# Editing a minibinder against truncated hemoglobin GlbO

A phenylalanine near the C-terminus of the target, the group 2 truncated hemoglobin GlbO, meets two helices of a 75-residue minibinder. All structures and binding effects described here are computed, not measured.

Target sequence: MPSSDSPRAVASLTLKTQPAPGQPAPTQSFYEAVGGEATFERLANAFYAQVAEDPIMRPMYPDEDLRPAARRLQMFLEQYWGGPHTYSEERGHPRLRMRHAPYAIGERERDAWLRCMRHAMDEVALAPEYDRVMWEYMERAADFMRNA

Starting binder: GMSQKELVNAVAQLVYAYLKKVYDDMKKEGASDEEIKKVLEEESDKGWKLFKPVLSNGFESVEEFKKEMLSLFFN

Here is the predicted structure of the unmutated complex.
């Protein structure tokens, strides 16, 4: 069950006890359990290293520098899995400007994305239970974003 | 780096891109506005559930999110 708890709720619960060595914290987020920022940084960097060499995925990123895209992915995954909100002073309703469709994403692009992500997850080498949970999410996200 | 607002907007734009494809396909097939609106509401709900940990930092509720997504197609 992926963590859907807010960081605020997790922090509140952890103030009461410290777990014994070798036991997971009762309120430990998925983010913390897999190694926090370092893990998500490695994952995002490994993914975009694959994208850089993938003939299907690379053209989908018009910028020569993929580091901003890697940072966006890292930030998203950290927040999704229970990490802290990173470096935002702005709150409020987002402004949506949706005049042009993004790149077409069909079955081929979905498969290439998942191939790059599978390689990145293999490189990070999460414990099997965490790998399965995160991979299942990646498959659902890729399926949703496919615009077949 | 990226602000929280910018991240929420980027994720909402991903959902919009998917909805735009659904909208365009249904228009090509001759679906009515009422049929399209119903499908887009359902797909917006799926997008909310999939990305809620991030989207909920910028939208107060799934109802608000769905109204915003639909407004991009129907004023």
């Amino acid at each position: 069950m992926p963590s859907s708890d807010s960081p605020r709720a997790v922090a509140s619960l952890t103030l009461k006890t410290q777990p014994a060595p070798g036991q997971p914290a009762p309120t430990q987020s998925f983010y913390e359990a897999v190694g926090g920022e370092a893990t998500f940084e490695r994952l995002a960097n490994a993914f975009y290293a694959q994208v850089a060499e993938d003939p299907i995925m690379r053209p989908m990123y018009p910028d020569e520098d993929l580091r901003p895209a890697a940072r966006r992915l890292q930030m998203f995954l950290e927040q999704y899995w229970g990490g802290p909100h990173t470096y935002s002073e702005e709150r409020g309703h987002p402004r949506l400007r949706m005049r042009h469709a993004p790149y077409a994403i069909g079955e081929r692009e979905r498969d290439a994305w998942l191939r790059c992500m599978r390689h990145a997850m293999d490189e990070v080498a999460l414990a099997p239970e965490y790998d399965r949970v995160m991979w299942e999410y990646m498959e659902r996200a890729a399926d949703f974003m496919r615009n077949a | 780096g990226m602000s929280q607002k910018e991240l929420v907007n980027a994720v909402a734009q991903l959902v919009y891109a998917y909805l735009k494809k659904v909208y365009d396909d249904m228009k090509k097939e001759g679906a009515s506005d009422e049929e399209i609106k119903k499908v887009l509401e359902e797909e917006s709900d799926k997008g909310w559930k999939l990305f809620k940990p991030v989207l909920s930092n910028g939208f107060e509720s799934v109802e608000e999110f769905k109204k915003e997504m639909l407004s991009l197609f129907f004023n």

That phenylalanine is target F144. The site also includes a helix bearing target F76 and Y80, and a loop running from target H85 to P102. Each step edits the binder and is compared with the best design so far.

## Step 1: P53Y/F59N

Predicted summary for P53Y/F59N: a large setback. Binder P53 rests against target Y80, and binder F59 against target P94. The variant cannot be placed reliably, so crowding by tyrosine and loss of the phenylalanine ring are only possible causes.

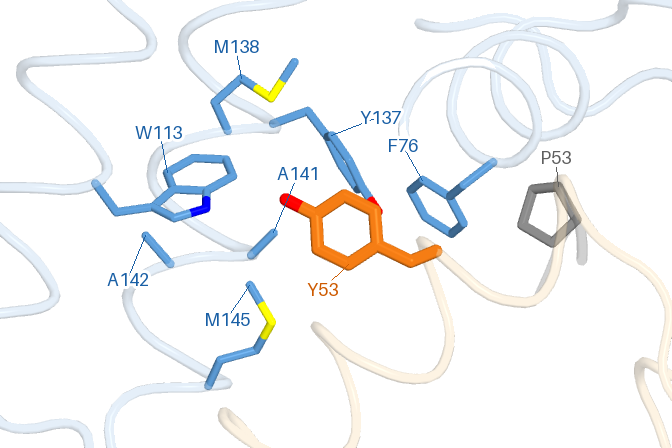
P53Y overlaid on the earlier pose near target F76 and Y137, with the old side chain gray, the new one orange and target residues blue. Each close-up shows one of several predicted models, with close polar atoms joined by dashes; some don't hold up in repeat predictions, and the text doesn't count them.

## Step 2: S3T/K21N

Calculations indicate that S3T/K21N is roughly neutral toward complex formation. Binder T3 takes over packing against target S88 from binder Q4. The shorter N21 loses lysine's hydrogen bond to the backbone of target A148 and only grazes target N147. These changes may be minor or may cancel, and the starting design stays.

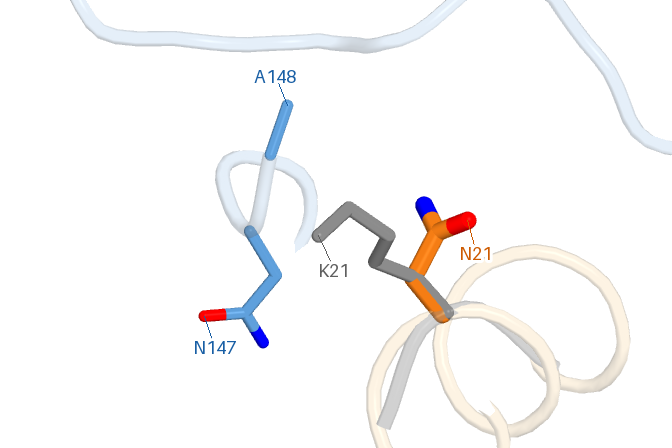
K21N beside target N147 and A148.

## Step 3: S3H/Y18E

With S3H/Y18E, the binder is expected to bind far worse. Binder S3 makes little contact, whereas Y18 lies against target F144. A carboxylate may be a poor partner for that ring, but there is no dependable pose to show it.

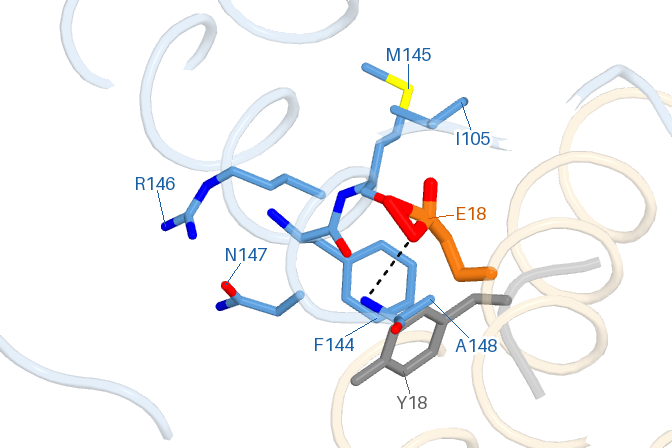
Y18E with target F144, R146 and N147.

## Step 4: S3T/Q4K/G47A/F59Y

S3T/Q4K/G47A/F59Y is a large predicted setback, with no clear binding mode. Binder Q4 normally hydrogen-bonds to target Q79 and H85, and lysine cannot both donate and accept as an amide does. Added bulk near target F144 (G47A) or target P94 (F59Y) could also matter.

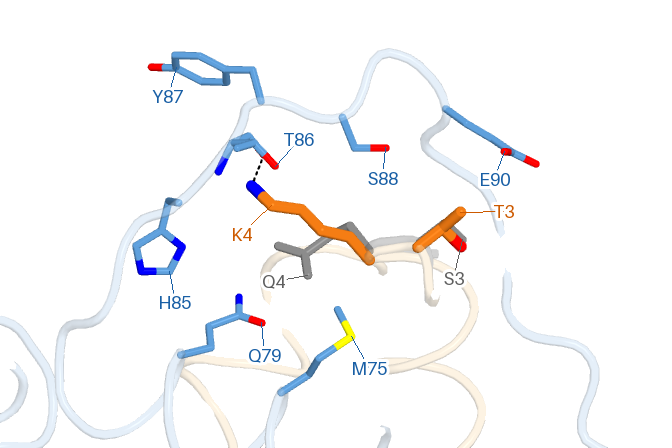
Q4K and S3T near target Q79, H85 and S88.

## Step 5: Q13E/Y18K

Calculations indicate that Q13E/Y18K strongly favors complex formation. Binder K18 keeps tyrosine's contact with target F144, extends along target R146 and N147, and hydrogen-bonds to the backbone of target F144 and R146. Lysine plausibly fits because its carbon chain can lie on the ring while its amine reaches carbonyls at the helix end.

Binder E13 gives up glutamine's packing with target M98. Neither edit is tested alone, and both carry forward in the best design so far.

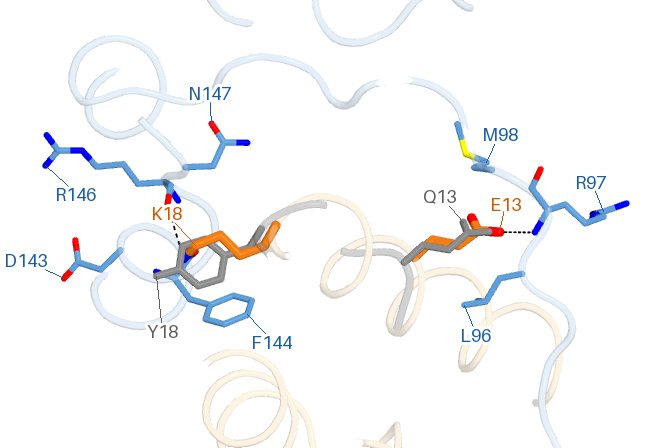
Y18K and Q13E with target F144, R146, N147 and M98.

## Step 6: E13F/A17L

As for E13F/A17L, the modelled binder ends up binding worse. Binder F13 settles against target M98 and binder L17 against target P102, where their predecessors made only glancing contact with the target. These added contacts do not explain the decline.

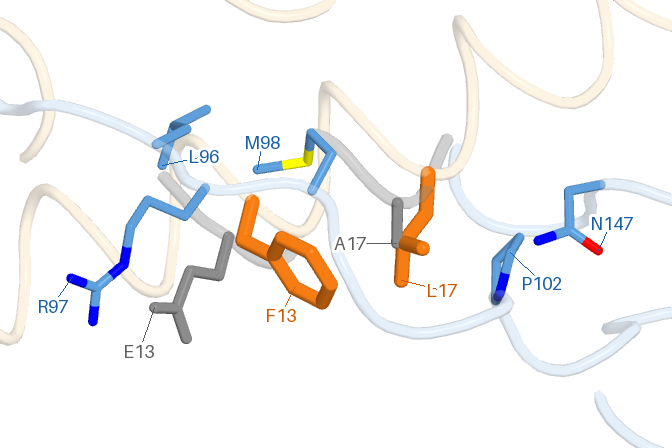
E13F and A17L near target M98 and P102.

## Step 7: Q4S/L7F/G47K/L50I

The prediction for Q4S/L7F/G47K/L50I is a large setback, without a trustworthy pose. Serine may be too short to bond with target Q79, phenylalanine may overfill leucine's place on target M75 and F76, and lysine adds bulk near target F144. The effect of L50I cannot be separated from these.

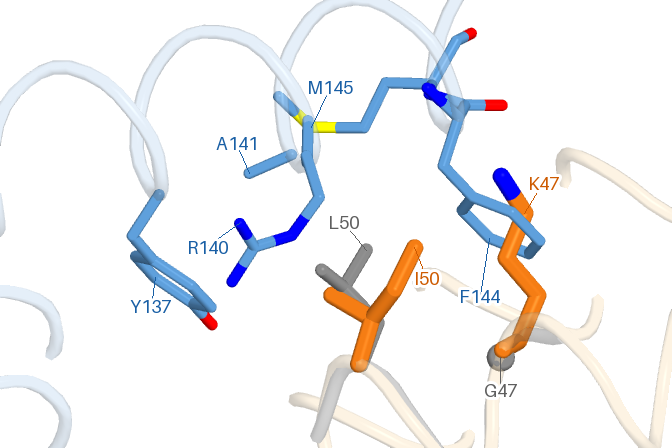
L50I and G47K overlaid on the earlier pose near target Y137, A141 and F144.

## Step 8: Q4H/E64Y

By calculation, Q4H/E64Y disfavors complex formation. Binder H4 keeps the hydrogen bond to target Q79 and also bonds to the backbone of target T86. Binder Y64 reaches target H93, where glutamate had no lasting contact. Binder K5 loses contact with target E90, but the contacts give no clear cause.

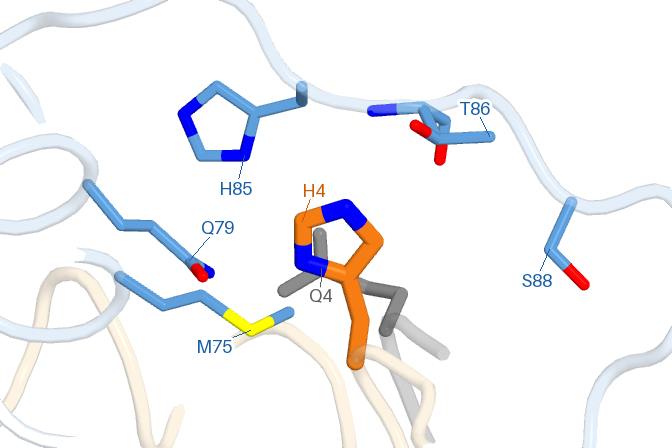
Q4H with target Q79, H85 and T86.

## Step 9: K20Q/F51N

After K20Q/F51N, predicted binding is far weaker. Binder F51 spans target F76 and F144, while the small, polar N51 only brushes the target. Losing that aromatic packing is the likelier cause, though binder Q20 also drops lysine's contact with target P102.

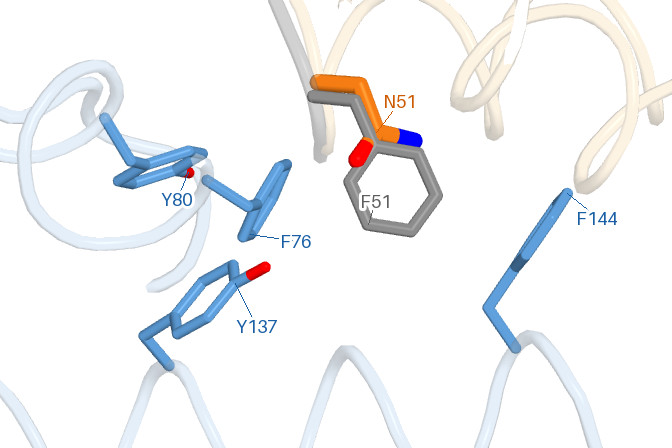
F51N among target F76, Y80, Y137 and F144.

## Step 10: L7H/K18R/K46A/L72F

Computed summary for L7H/K18R/K46A/L72F: a large setback. The pose shifts, and the more polar H7 loses leucine's packing with target M75 and F76. That may outweigh binder R18 bonding to the backbone of target D143 and binder F72 reaching target M98, although no edit is isolated.

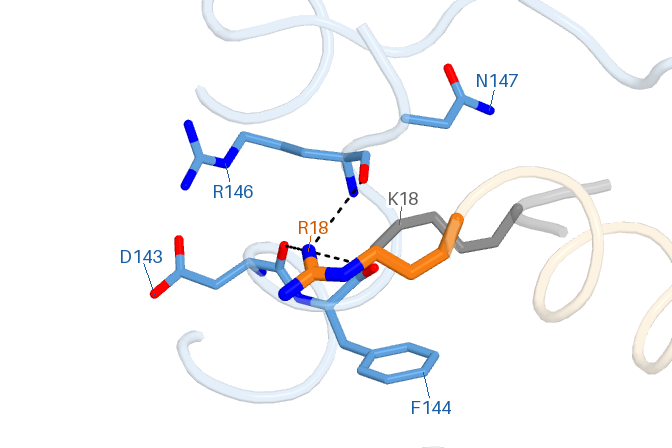
K18R with target D143, F144 and R146.

## Step 11: K5Q/E13D/L50I/L72W

Calculations indicate that K5Q/E13D/L50I/L72W favors complex formation. Where binder K5 simply leaned on target E90, Q5 hydrogen-bonds to that residue's backbone and to target S88. The broad ring of binder W72 covers target L96, R97 and R99, whereas leucine met only the first.

Binder I50 keeps leucine's contacts with target Y137, R140, A141 and F144, and binder D13 remains peripheral. A better grip on the target loop is the probable gain. All four edits carry forward in the best design so far.

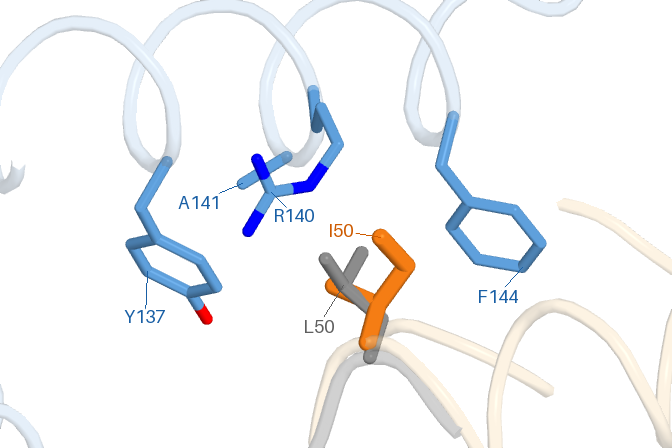
L50I against target Y137, R140, A141 and F144.

## Step 12: K21T/F51I

With K21T/F51I, the binder is predicted to bind far worse. Binder F51 touches target F76, F144 and M145, but I51 retains only target F76. Binder T21 adds a hydrogen bond to target N147, while binder Q5 loses its bond to target S88. The result suggests that position 51 needs a ring's reach as well as hydrophobicity.

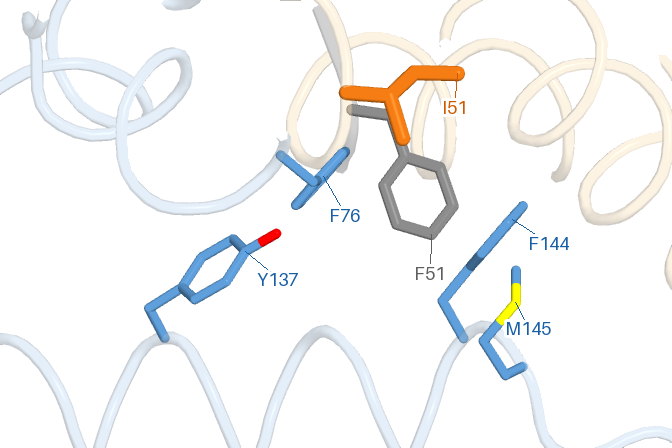
F51I among target F76, F144 and M145.

## Step 13: N9I/E43Q/F51R/E60D

N9I/E43Q/F51R/E60D is a large computed setback and yields no reliable complex. F51R would put a charge between target F76 and F144, making it the main suspect. Binder N9, on target L96, and binder E60, on target R91 and G92, are also replaced.

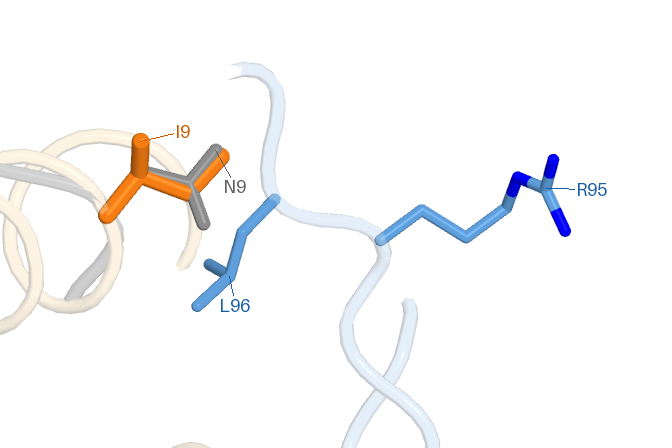
N9I overlaid on the earlier pose beside target R95 and L96.

## Step 14: Q5K/W72L

In the calculations, Q5K/W72L disfavors complex formation. Binder K5 forms a salt bridge with target E90 but loses glutamine's bonds to target S88 and the loop backbone. Binder L72 keeps target L96 and lets go of target R97 and R99. With binder D13 and I50 unchanged, this reversal supports Q5 and W72 as a pair, without dividing the credit.

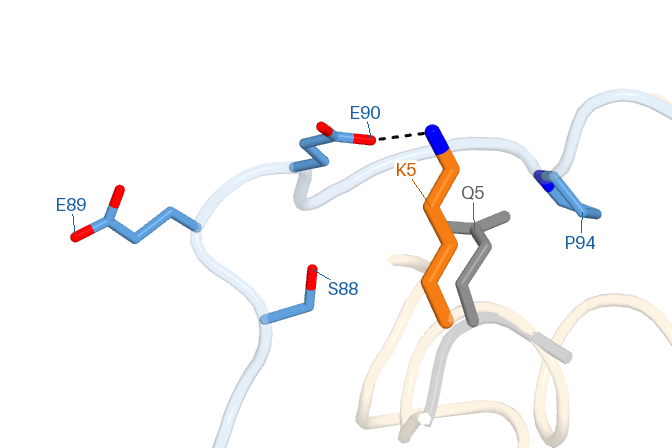
Q5K near target S88 and E90.

## Step 15: K18Y/P53I/S56E/G58H

As for K18Y/P53I/S56E/G58H, expected binding is far weaker, and the pose is unresolved. The edits remove the binder K18 amine that bonds to the target backbone and the proline against target Y80. They also replace binder S56 and G58, whose backbones bond to target R91 and G92 respectively. Any of these could contribute.

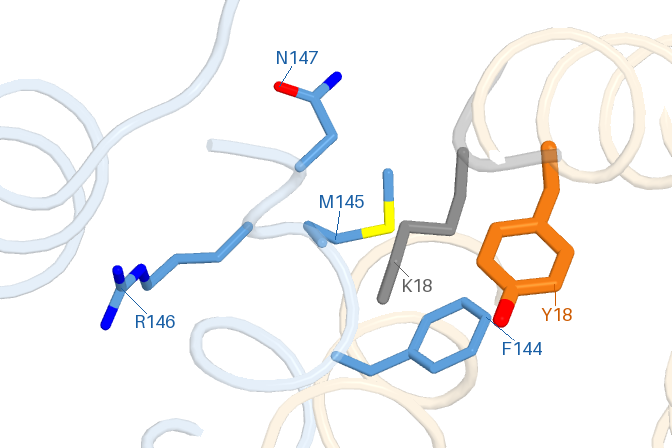
K18Y overlaid on the earlier pose near target F144, R146 and N147.

## Step 16: M2L/A10F/K21D/G58T

Predicted summary for M2L/A10F/K21D/G58T: a large setback. Binder L2 keeps methionine's contacts, F10 reaches target R72, and binder D21 bonds to target N147. Binder T58 trades glycine's backbone bond with target G92 for a bond to target S88. Threonine may resist a backbone shape that glycine allows.

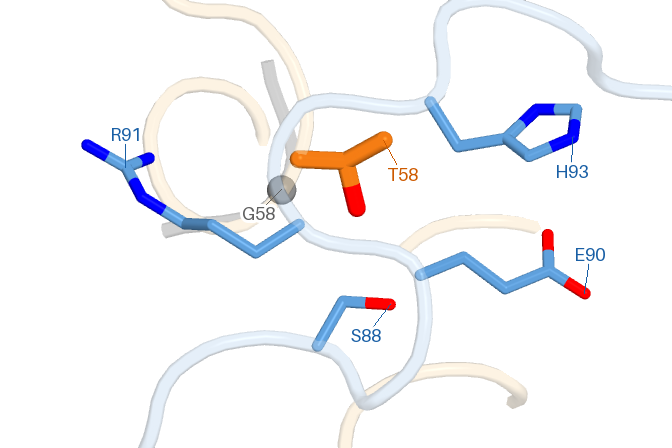
G58T near target S88, R91 and H93.

## Step 17: K18R/G58T

Calculations indicate that K18R/G58T strongly disfavors complex formation. Binder T58 again loses the bond to target G92, this time resting on target P94. Binder R18 loses the bond to the backbone of target F144 and brings its positive charge close to target R146. Either edit could be responsible.

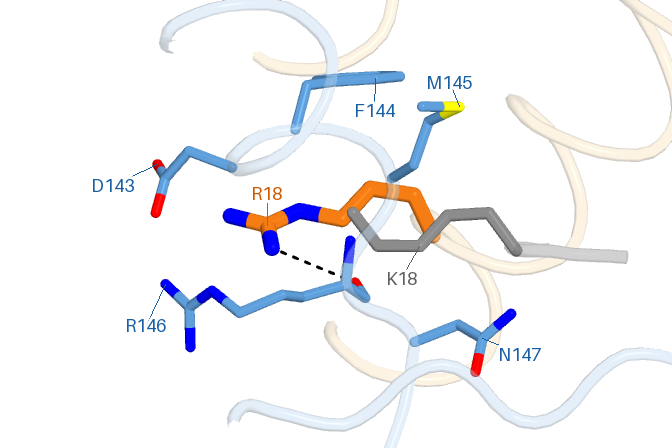
K18R beside target F144, R146 and N147.

## Step 18: P53M/E64S

With P53M/E64S, the modelled binder ends up binding far worse and has no dependable pose. Binder P53 had met target Y80, and binder E64 target G92. Tyrosine, isoleucine and methionine at position 53 all accompany an unresolved pose, which suggests that proline's compact, rigid ring matters.

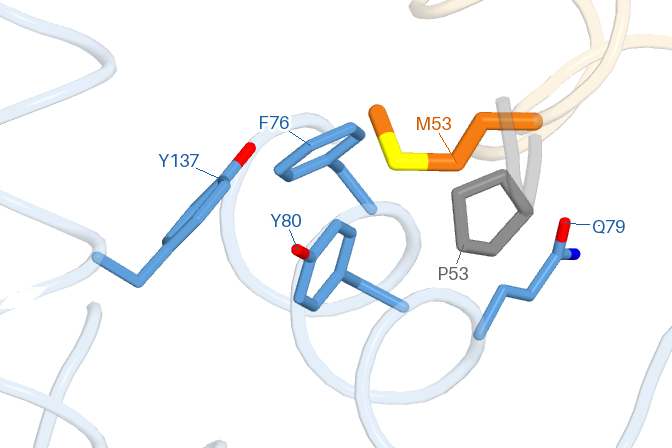
P53M overlaid on the earlier pose near target F76, Q79 and Y80.

## The final design

The best design overall comes from step 11 and is predicted to bind far better than the start. Its net edits are K5Q/Q13D/Y18K/L50I/L72W, and its interface is modelled with confidence.

Final binder: GMSQQELVNAVADLVYAKLKKVYDDMKKEGASDEEIKKVLEEESDKGWKIFKPVLSNGFESVEEFKKEMLSWFFN

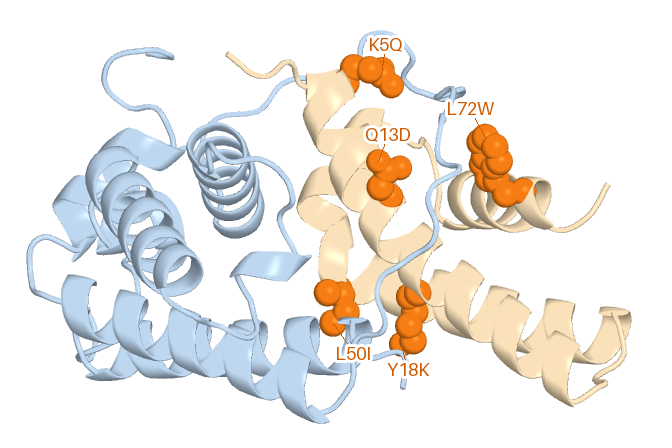
The final complex, with the target pale blue, the binder pale orange and side chains that differ from the start as orange spheres.

## What GlbO wants from a binder

The predictions favor a hydrophobic center. Binder F51 spans target F76, F144 and M145, flanked by aliphatic binder residues L7, V11, V15, I50 and V54, with binder P53 against target Y80.

At the rim, they favor lysine at binder position 18, reaching the backbone of target F144 and R146. Along the target loop, they favor hydrogen-bonding glutamines at binder positions 4 and 5, glycine at 58 for its backbone bond to target G92, and tryptophan at binder position 72 across target L96, R97 and R99.

The predictions argue against replacing binder Q4, L7, K18, F51, P53 or G58, even with near matches such as arginine for lysine, though each preference is inferred from combined edits. Extra contacts alone are a poor guide: variants with bulkier side chains at binder positions 10, 13, 17 and 64 gain local packing yet are predicted to bind worse.